The target is a restriction endonuclease from Novacetimonas, possibly a single domain of it.

Target sequence: MGEKRKQTSSKTEVHNEPAIEVKSNKVTLTVLNDTIRKKESVGAELIAIVSTQGFTKPAREEAKKRNISVAVIPEAVIIEHRKDREKDKK

Starting minibinder sequence: SRLERLERRVLAQMRRDENGRLVPPDPVRLGGIEIEPNLPPSAYAGDPPEAVARRILEMARFMREAARREGGLAADVAEQFEAALNQ

Predicted starting complex, target first:
Amino acid sequence: MGEKRKQTSSKTEVHNEPAIEVKSNKVTLTVLNDTIRKKESVGAELIAIVSTQGFTKPAREEAKKRNISVAVIPEAVIIEHRKDREKDKK
Amino acid sequence: SRLERLERRVLAQMRRDENGRLVPPDPVRLGGIEIEPNLPPSAYAGDPPEAVARRILEMARFMREAARREGGLAADVAEQFEAALNQ
């Protein structure tokens, strides 16, 4: 996927690259805030975060306030899919 | 088309708010993935429900591509998004 968002020079919000983060742990408010800061430190803006363990209620509320999309994919689903891929790899 | 099928699946999950407007639920479900879009109200301003559904699908595609770039466990996440976006 190439860059989906066109940058225009007229907006200050545009110079941060959109970023998405994947977590294998439950996302608490502290984890979310640390992730936001980490992405900002490299010139990105966190727009979405994916967890295989889910989100605490405070983390979901903060993501909603900041317009950060959240997604949950249960780890069991990932493990089962990986096994199916190994069978198909031949 | 596959995009039209995915749009119908998202549209079928929409609910009506107190003003009768179709809005996405929290969460939207795509295969084994649950997505809370958390879009700002301006993302819905004047748009028909089909455009809102396409925006949610676009976010799912962004999640897939970002997960691919990260590799490792994130590559498995990208495979799940791909599976969901193909069904």
């Amino acid at each position: 996927m190439g860059e989906k968002r066109k940058q225009t020079s007229s907006k200050t919000e545009v110079h941060n690259e959109p970023a998405i983060e994947v977590k294998s742990n439950k996302v608490t408010l502290t984890v979310l805030n640390d992730t936001i800061r980490k992405k900002e430190s490299v010139g990105a803006e966190l727009i979405a975060i994916v967890s295989t363990q889910g989100f605490t209620k405070p983390a979901r509320e903060e993501a909603k306030k900041r317009n950060i999309s959240v997604a949950v994919i249960p780890e069991a689903v990932i493990i089962e899919h990986r096994k199916d891929r190994e069978k198909d790899k031949k | 088309s596959r995009l039209e099928r995915l749009e119908r699946r998202v549209l079928a999950q929409m609910r009506r708010d107190e003003n009768g407007r179709l809005v996405p639920p929290d969460p939207v479900r795509l295969g084994g993935i649950e997505i809370e879009p958390n879009l700002p109200p301006s993302a819905y301003a004047g748009d028909p429900p089909e455009a809102v559904a396409r925006r949610i699908l676009e976010m799912a595609r962004f999640m897939r591509e970002a997960a691919r770039r990260e590799g490792g466990l994130a590559a498995d996440v990208a495979e799940q998004f791909e599976a969901a976006l193909n069904q």

All structures and binding effects here are model predictions, and experiments could show otherwise.

In the first round, under the F62→V/E79→W variant, interaction with the target is predicted to be about the same. Binder F62 rests against target I20, whereas the smaller valine only grazes target I47. On binder helix 4, the tryptophan keeps the glutamate's contact with target R85 and adds target H81. A loss at one site may offset a gain at the other, and neither change is kept.

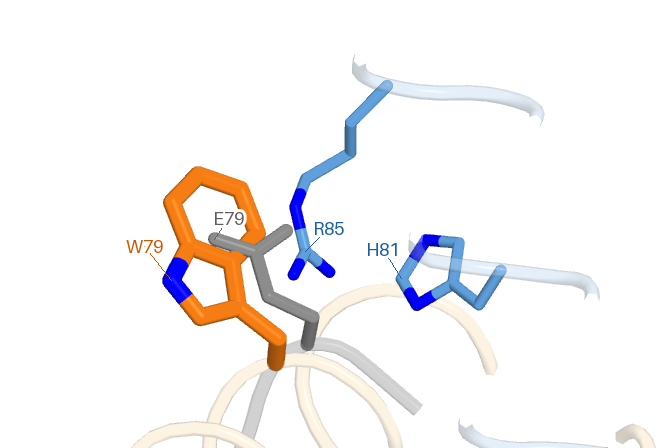
E79→W, with the old side chain in gray, the new one in orange and target residues H81 and R85 in blue. Here and below, any dashes link polar atoms that lie close in one sampled model; the discussion ignores those that don't recur across predictions.

With N38→Q/E58→D in place, the target is predicted to be engaged worse than by the best design so far, still the starting sequence. Binder N38 sits in a loop and hydrogen bonds to the backbone of target I68. The longer glutamine loses that bond and makes a backbone bond to target S69, while binder P37 and P40 lose their contacts. Position 58 has no steady contact either way, so the disturbed loop is the likelier cause.

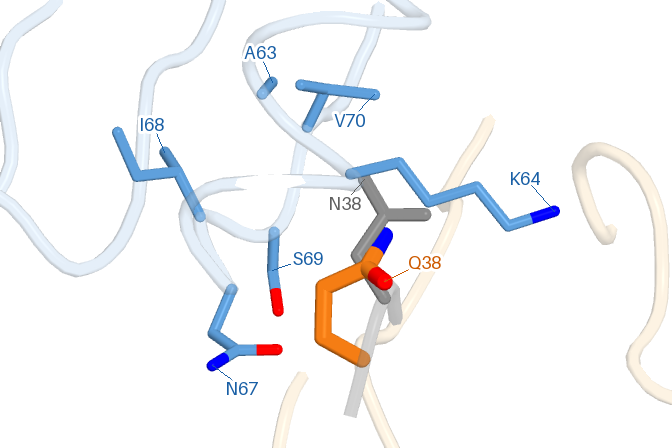
N38→Q near target K64, N67, I68 and S69.

When E79→R/Q80→L is introduced, predicted binding improves greatly. Binder Q80 lies against target I73, I78 and H81, hydrogen bonding to the histidine. Leucine gives up that bond and nestles against target V77, I78 and H81, a largely hydrophobic patch that plausibly prefers a nonpolar partner. The arginine touches target H81 and R85, despite sharing the latter's charge. On helix 3, binder R55 gains hydrogen bonds to target S69 and the backbones of I47 and N67. Both changes carry forward in the new best design so far.

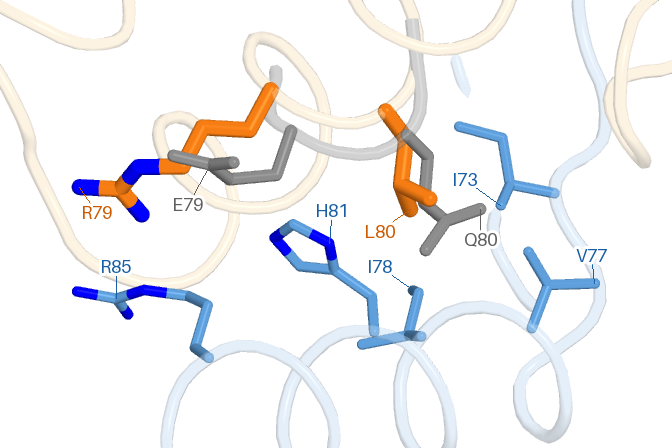
E79→R/Q80→L with target V77, I78, H81 and R85.

Next, E65→L/D76→A is examined, and predicted binding is greatly diminished by it. Binder D76, on helix 4, forms a salt bridge with target R82 and touches target I78 and H81. Alanine keeps none of this, and the hydrogen bonds of binder R55 also go. The leucine removes a negative charge near target E17, which should be harmless, so suspicion falls on losing the aspartate.

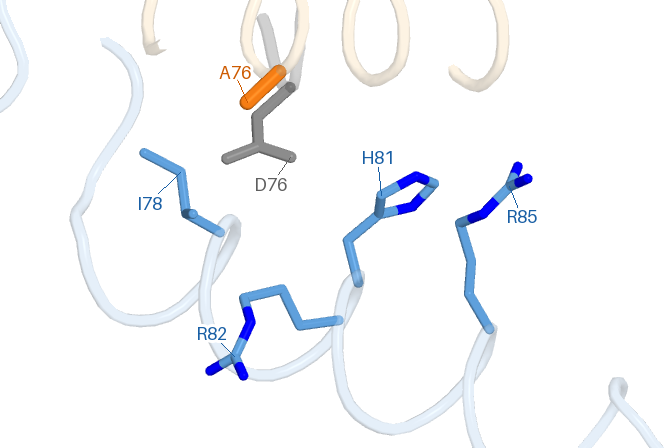
D76→A with target I78, H81, R82 and R85.

For E34→N/V77→I, the predicted call is no real difference, and the pair is not kept. Binder position 34 lies in a strand and bonds to target V72 backbone to backbone, which asparagine does equally well. Isoleucine at binder 77 extends the contact from target I73 to V22 and V50, but binder F81 loses target I73, perhaps cancelling the benefit.

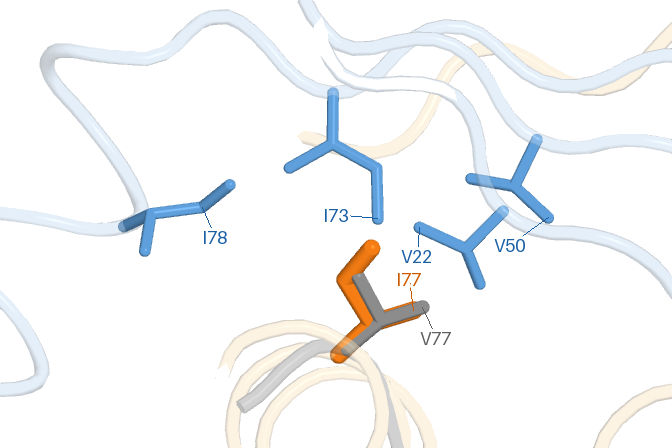
V77→I with target V22, V50, I73 and I78.

Under the N38→A/R79→Q variant, interaction with the target is predicted to be strongly disfavoured. Alanine cannot make the side-chain hydrogen bond from binder N38 to the backbone of target I68, and binder P37 and P40 again lose their contacts. The glutamine hydrogen bonds to target H81 and R85 and removes a charge clash, so the loop looks like the source of the damage.

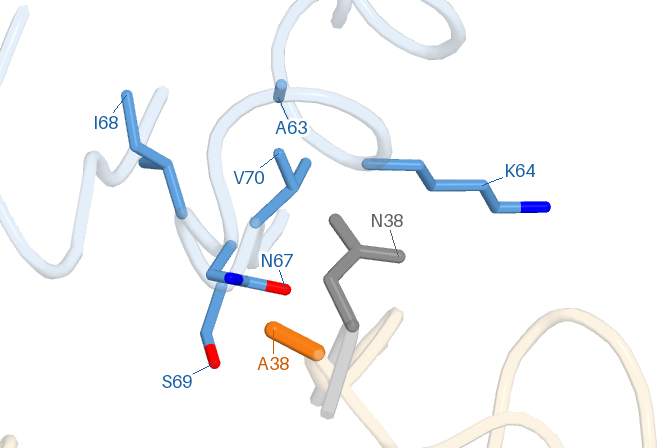
N38→A near target K64, N67, I68 and S69.

With P37→L/R79→L in place, the target is expected to be engaged about as well as by the best design so far, which stays as it is. Binder position 37 bonds to target S69 through its backbone, and leucine preserves this. Leucine at binder 79 keeps contact with target R85 without the repulsion, but loses target H81. The backbone bond from binder E34 to target V72 also drops out, with no evident net cost.

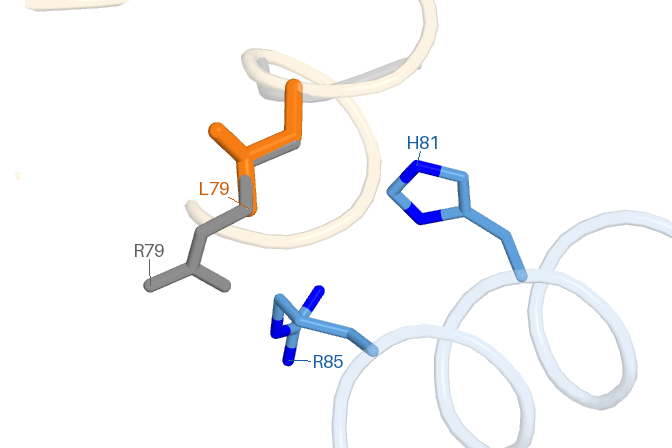
R79→L with target H81 and R85.

When E36→S/L80→A is introduced, predicted binding holds steady, and neither change is adopted. Serine preserves the backbone pairing of binder position 36 with target V70, though it no longer leans on that valine. Alanine at binder 80 reaches only target H81, which binder A83 now touches too. The full bulk of leucine appears dispensable here.

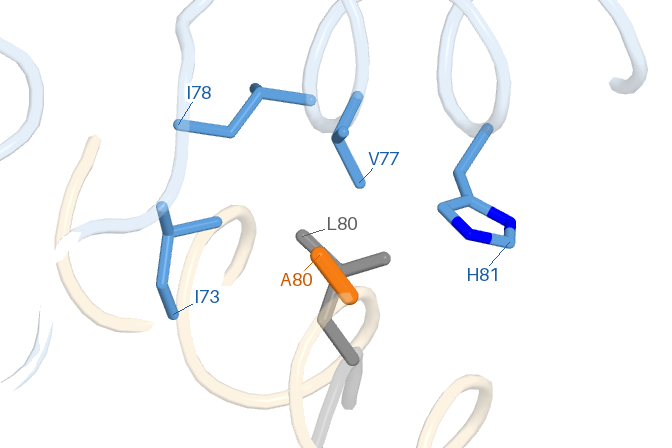
L80→A with target I73, V77, I78 and H81.

Here M59→F/F62→H is examined, and modelled binding is sharply diminished by it. Both positions are on binder helix 3. The flexible M59 fits against target I20, A48 and S69, whereas the rigid phenylalanine only brushes I47 and S69. Histidine at 62 keeps target I20 but loses P18, and is more polar than the ring it replaces. Either change could weaken the hydrophobic cover over this surface.

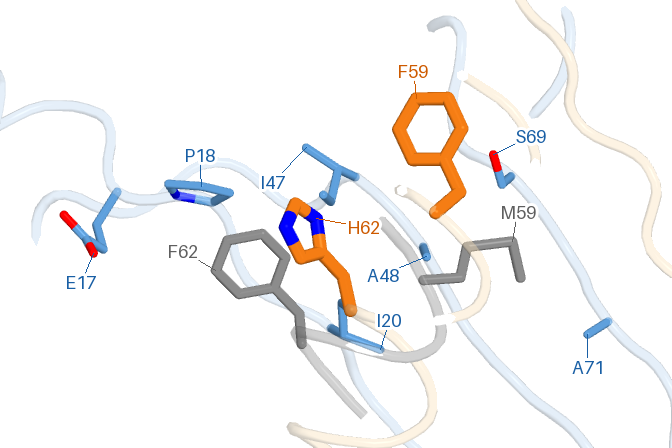
M59→F/F62→H with target P18, I20, I47, A48 and S69.

For E36→D/V77→L, the predicted call is worse. The aspartate keeps the pairing with target V70 and adds a salt bridge to target R60. The leucine spreads from target I73 to V22, T52 and I78, while binder M59 loses target I20. The changed residues both gain contacts, so their contacts do not explain the decline.

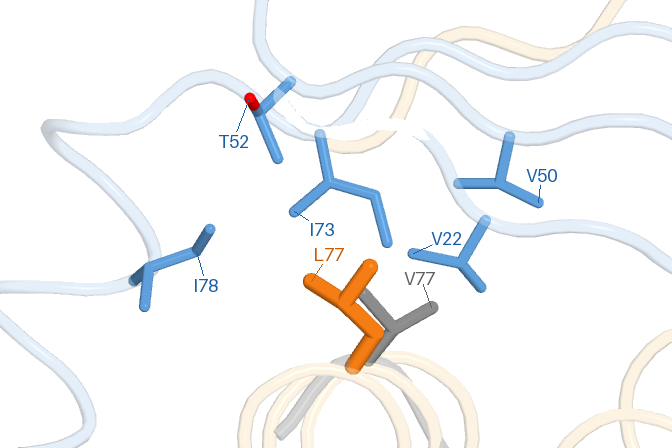
V77→L with target V22, V50, T52, I73 and I78.

Under the E34→W/D76→V variant, interaction with the target is predicted to be heavily disfavoured. Tryptophan keeps the backbone bond to target V72 and adds nothing. Valine at binder 76 loses the salt bridge to target R82 and makes only glancing contact with target I78 and H81. As with alanine there, binder R55 loses its hydrogen bonds, suggesting that the aspartate helps seat the binder as a whole.

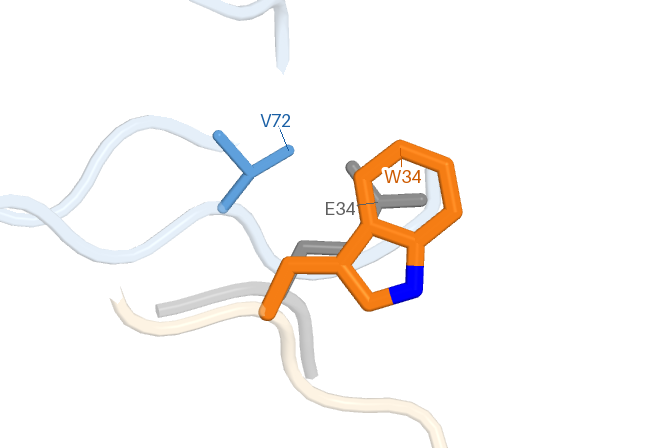
E34→W beside target V72.

With E65→V/L80→V in place, the target is predicted to be engaged about as well as by the best design so far, and the pair is set aside. Valine at binder 80 trades target V77 for I73 and retains I78 and H81. Valine at binder 65 makes no lasting contact. Losing that glutamate seems harmless here, which strengthens the case against D76→A in the earlier round.

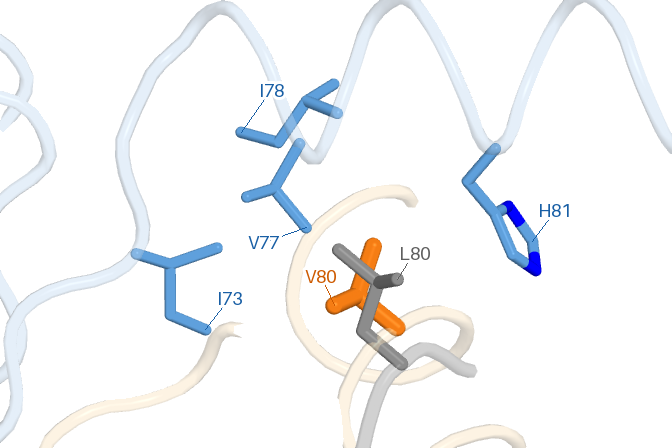
L80→V with target I73, V77, I78 and H81.

When E34→F/L80→W is introduced, predicted binding declines steeply. The phenylalanine keeps the backbone bond to target V72 and adds contact with target P74. Tryptophan at binder 80 touches target I73 and V77 but leaves I78 and H81, and binder E58 and M59 lose target I47 and I20, respectively. The indole may be too large for a site that accepts alanine, valine and leucine, though an aromatic at binder 34 could also be costly.

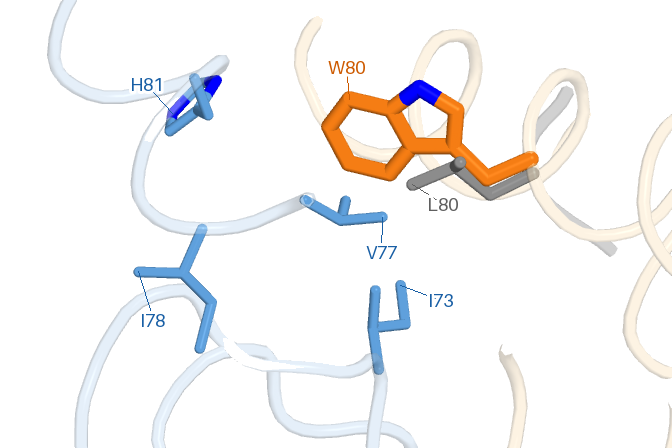
L80→W with target I73, V77, I78 and H81.

In this round E58→P/D76→Y is examined, and expected binding is greatly diminished by it. Tyrosine still lies against target I78 and R82, but has no negative charge for the salt bridge. Proline removes the contact between binder E58 and target I47, and may distort helix 3 because it cannot donate a backbone hydrogen bond. Both are plausible causes.

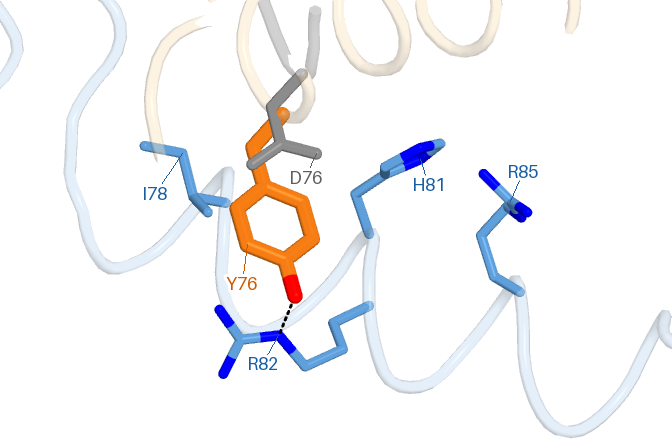
D76→Y with target I78, H81, R82 and R85.

For D47→N/R79→E, the predicted call is better. Restoring glutamate at binder 79 replaces the repulsion from target R85 with a salt bridge and adds a hydrogen bond to target H81. Binder position 47, in a loop, has no steady contact before or after, so the charge reversal is the likelier contributor. Both changes join L80 in the new best design so far.

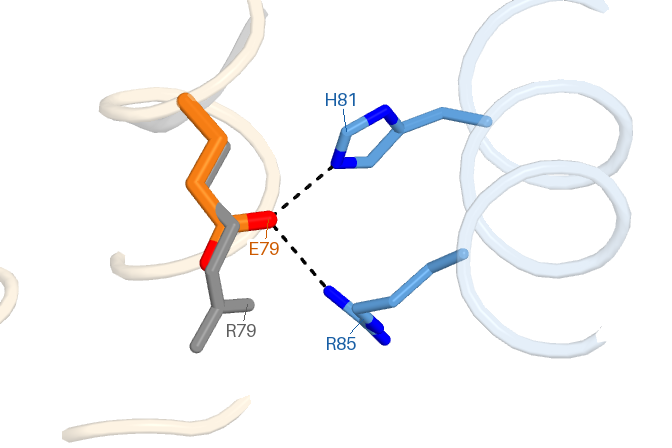
R79→E with target H81 and R85.

Under the R55→M/D76→K variant, interaction with the target is predicted to be strongly disfavoured. Binder D76 now forms salt bridges with target R82 and R85, and lysine loses these and brings a positive charge close to R82. Methionine touches target S69 but cannot reproduce the hydrogen bonds from binder R55 to that serine and the backbones of target I47 and N67. Two polar anchors go together, so their costs cannot be separated.

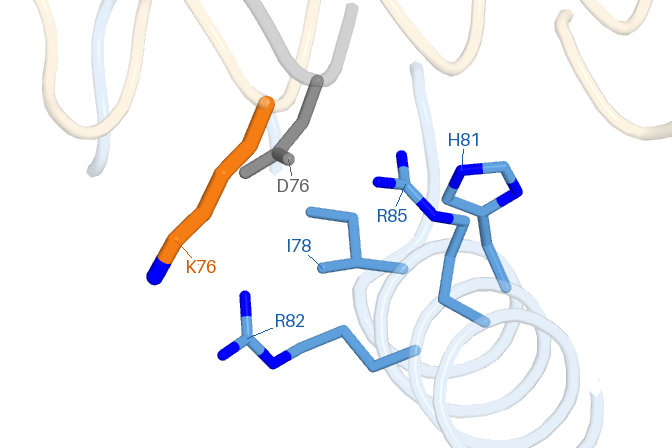
D76→K with target I78, H81, R82 and R85.

With N38→M/F81→W in place, the target is predicted to be engaged far worse than by the best design so far. Methionine loses the contacts of binder N38 with target K64, N67 and I68, leaving a backbone bond to S69. The bulkier ring at binder 81 shifts from target I73 to V50. The binder strand also loses its pairing with target V70 and V72, suggesting a disturbance well beyond the changed side chains.

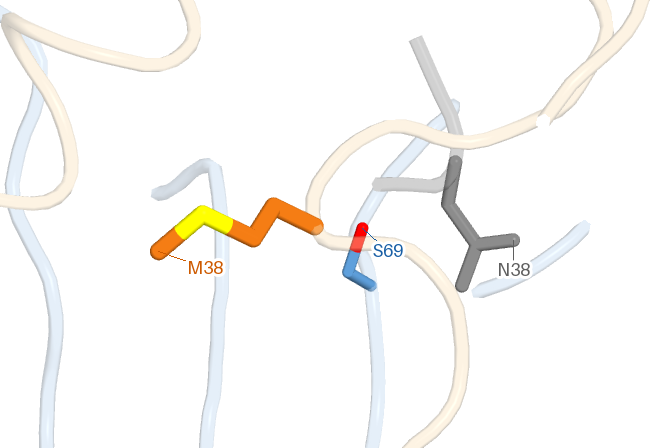
N38→M near target S69, with the old binder laid onto the new pose.

When E34→R/L73→S is introduced, predicted binding declines. Arginine keeps the backbone bond to target V72. Binder L73, on helix 4, fills the space among target V22, S24, T52 and I78, whereas the small, polar serine only skims S24. Binder R55 also loses its bonds to the target backbone. The lost hydrophobic contact is a likely cause, though the arginine is not tested alone.

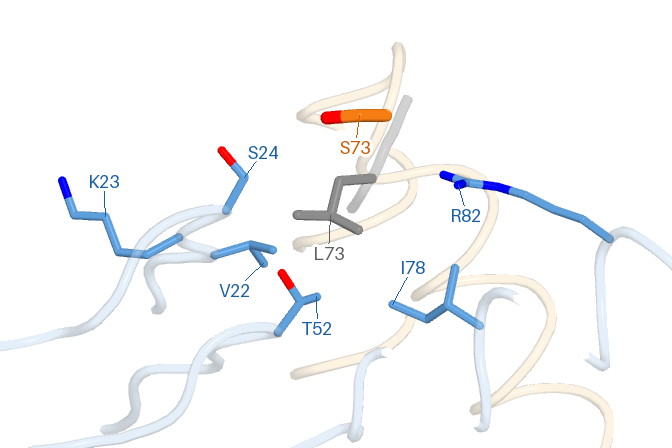
L73→S with target V22, S24, T52 and I78.

Here N38→Q/F81→W is examined, and predicted binding is greatly diminished by it. The modelled placement of the binder is too uncertain to say what either new side chain touches. The changes remove the asparagine that bonds to target N67 and I68 and enlarge the ring that meets target I73. The result agrees with earlier rounds at these positions but cannot assign the blame.

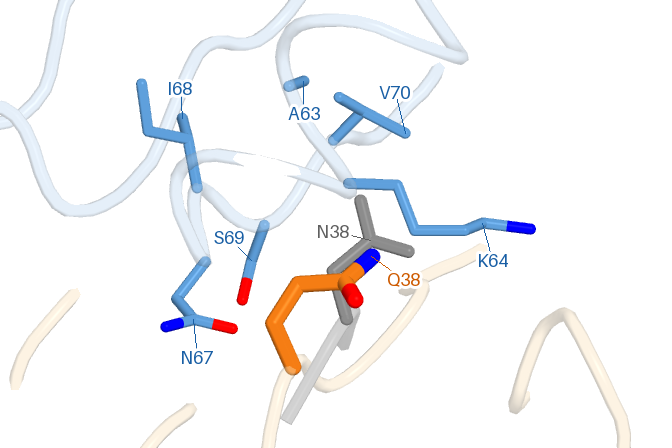
N38→Q near target K64, N67, I68 and S69.

The best design overall comes from the D47→N/R79→E round. It has a confidently modelled interface and is predicted to bind far better than the start. Because position 79 returns to glutamate, it differs only by D47→N/Q80→L, and the leucine is the only one of these with steady target contact.

Final sequence: SRLERLERRVLAQMRRDENGRLVPPDPVRLGGIEIEPNLPPSAYAGNPPEAVARRILEMARFMREAARREGGLAADVAELFEAALNQ

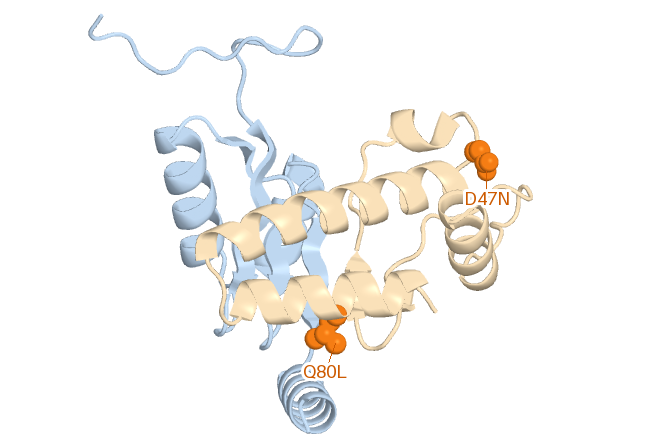
The final complex, with the target in pale blue, the binder in pale orange and side chains that differ from the start as orange spheres.

The predictions favor a binder that combines polar anchors with well-fitted hydrophobic side chains, although paired changes make each residue's role an inference. Target R82 and R85 call for acids. Every variant lacking binder D76 fares far worse, while binder 79 is more tolerant but seems best as glutamate. Binder N38 appears to need asparagine's length and amide to hold the target backbone around N67 and I68, and binder R55 supplies hydrogen bonds nearby. Binder positions 34, 36 and 37 bond to target V72, V70 and S69 through their backbones and accept some substitutions.

On the hydrophobic surface, the predictions favor binder M59, F62 and M63 over target I20, L73 against target V22 and I78, and valine or isoleucine at 77 with F81 against target I73. Binder 80 suits a small or medium nonpolar residue facing target H81 and its neighbours. They argue against replacing N38 or D76, shrinking L73 to serine, and putting proline in helix 3. Larger aromatics are also best avoided at binder 34, 59, 80 and 81, where they appear only in variants predicted to bind far worse.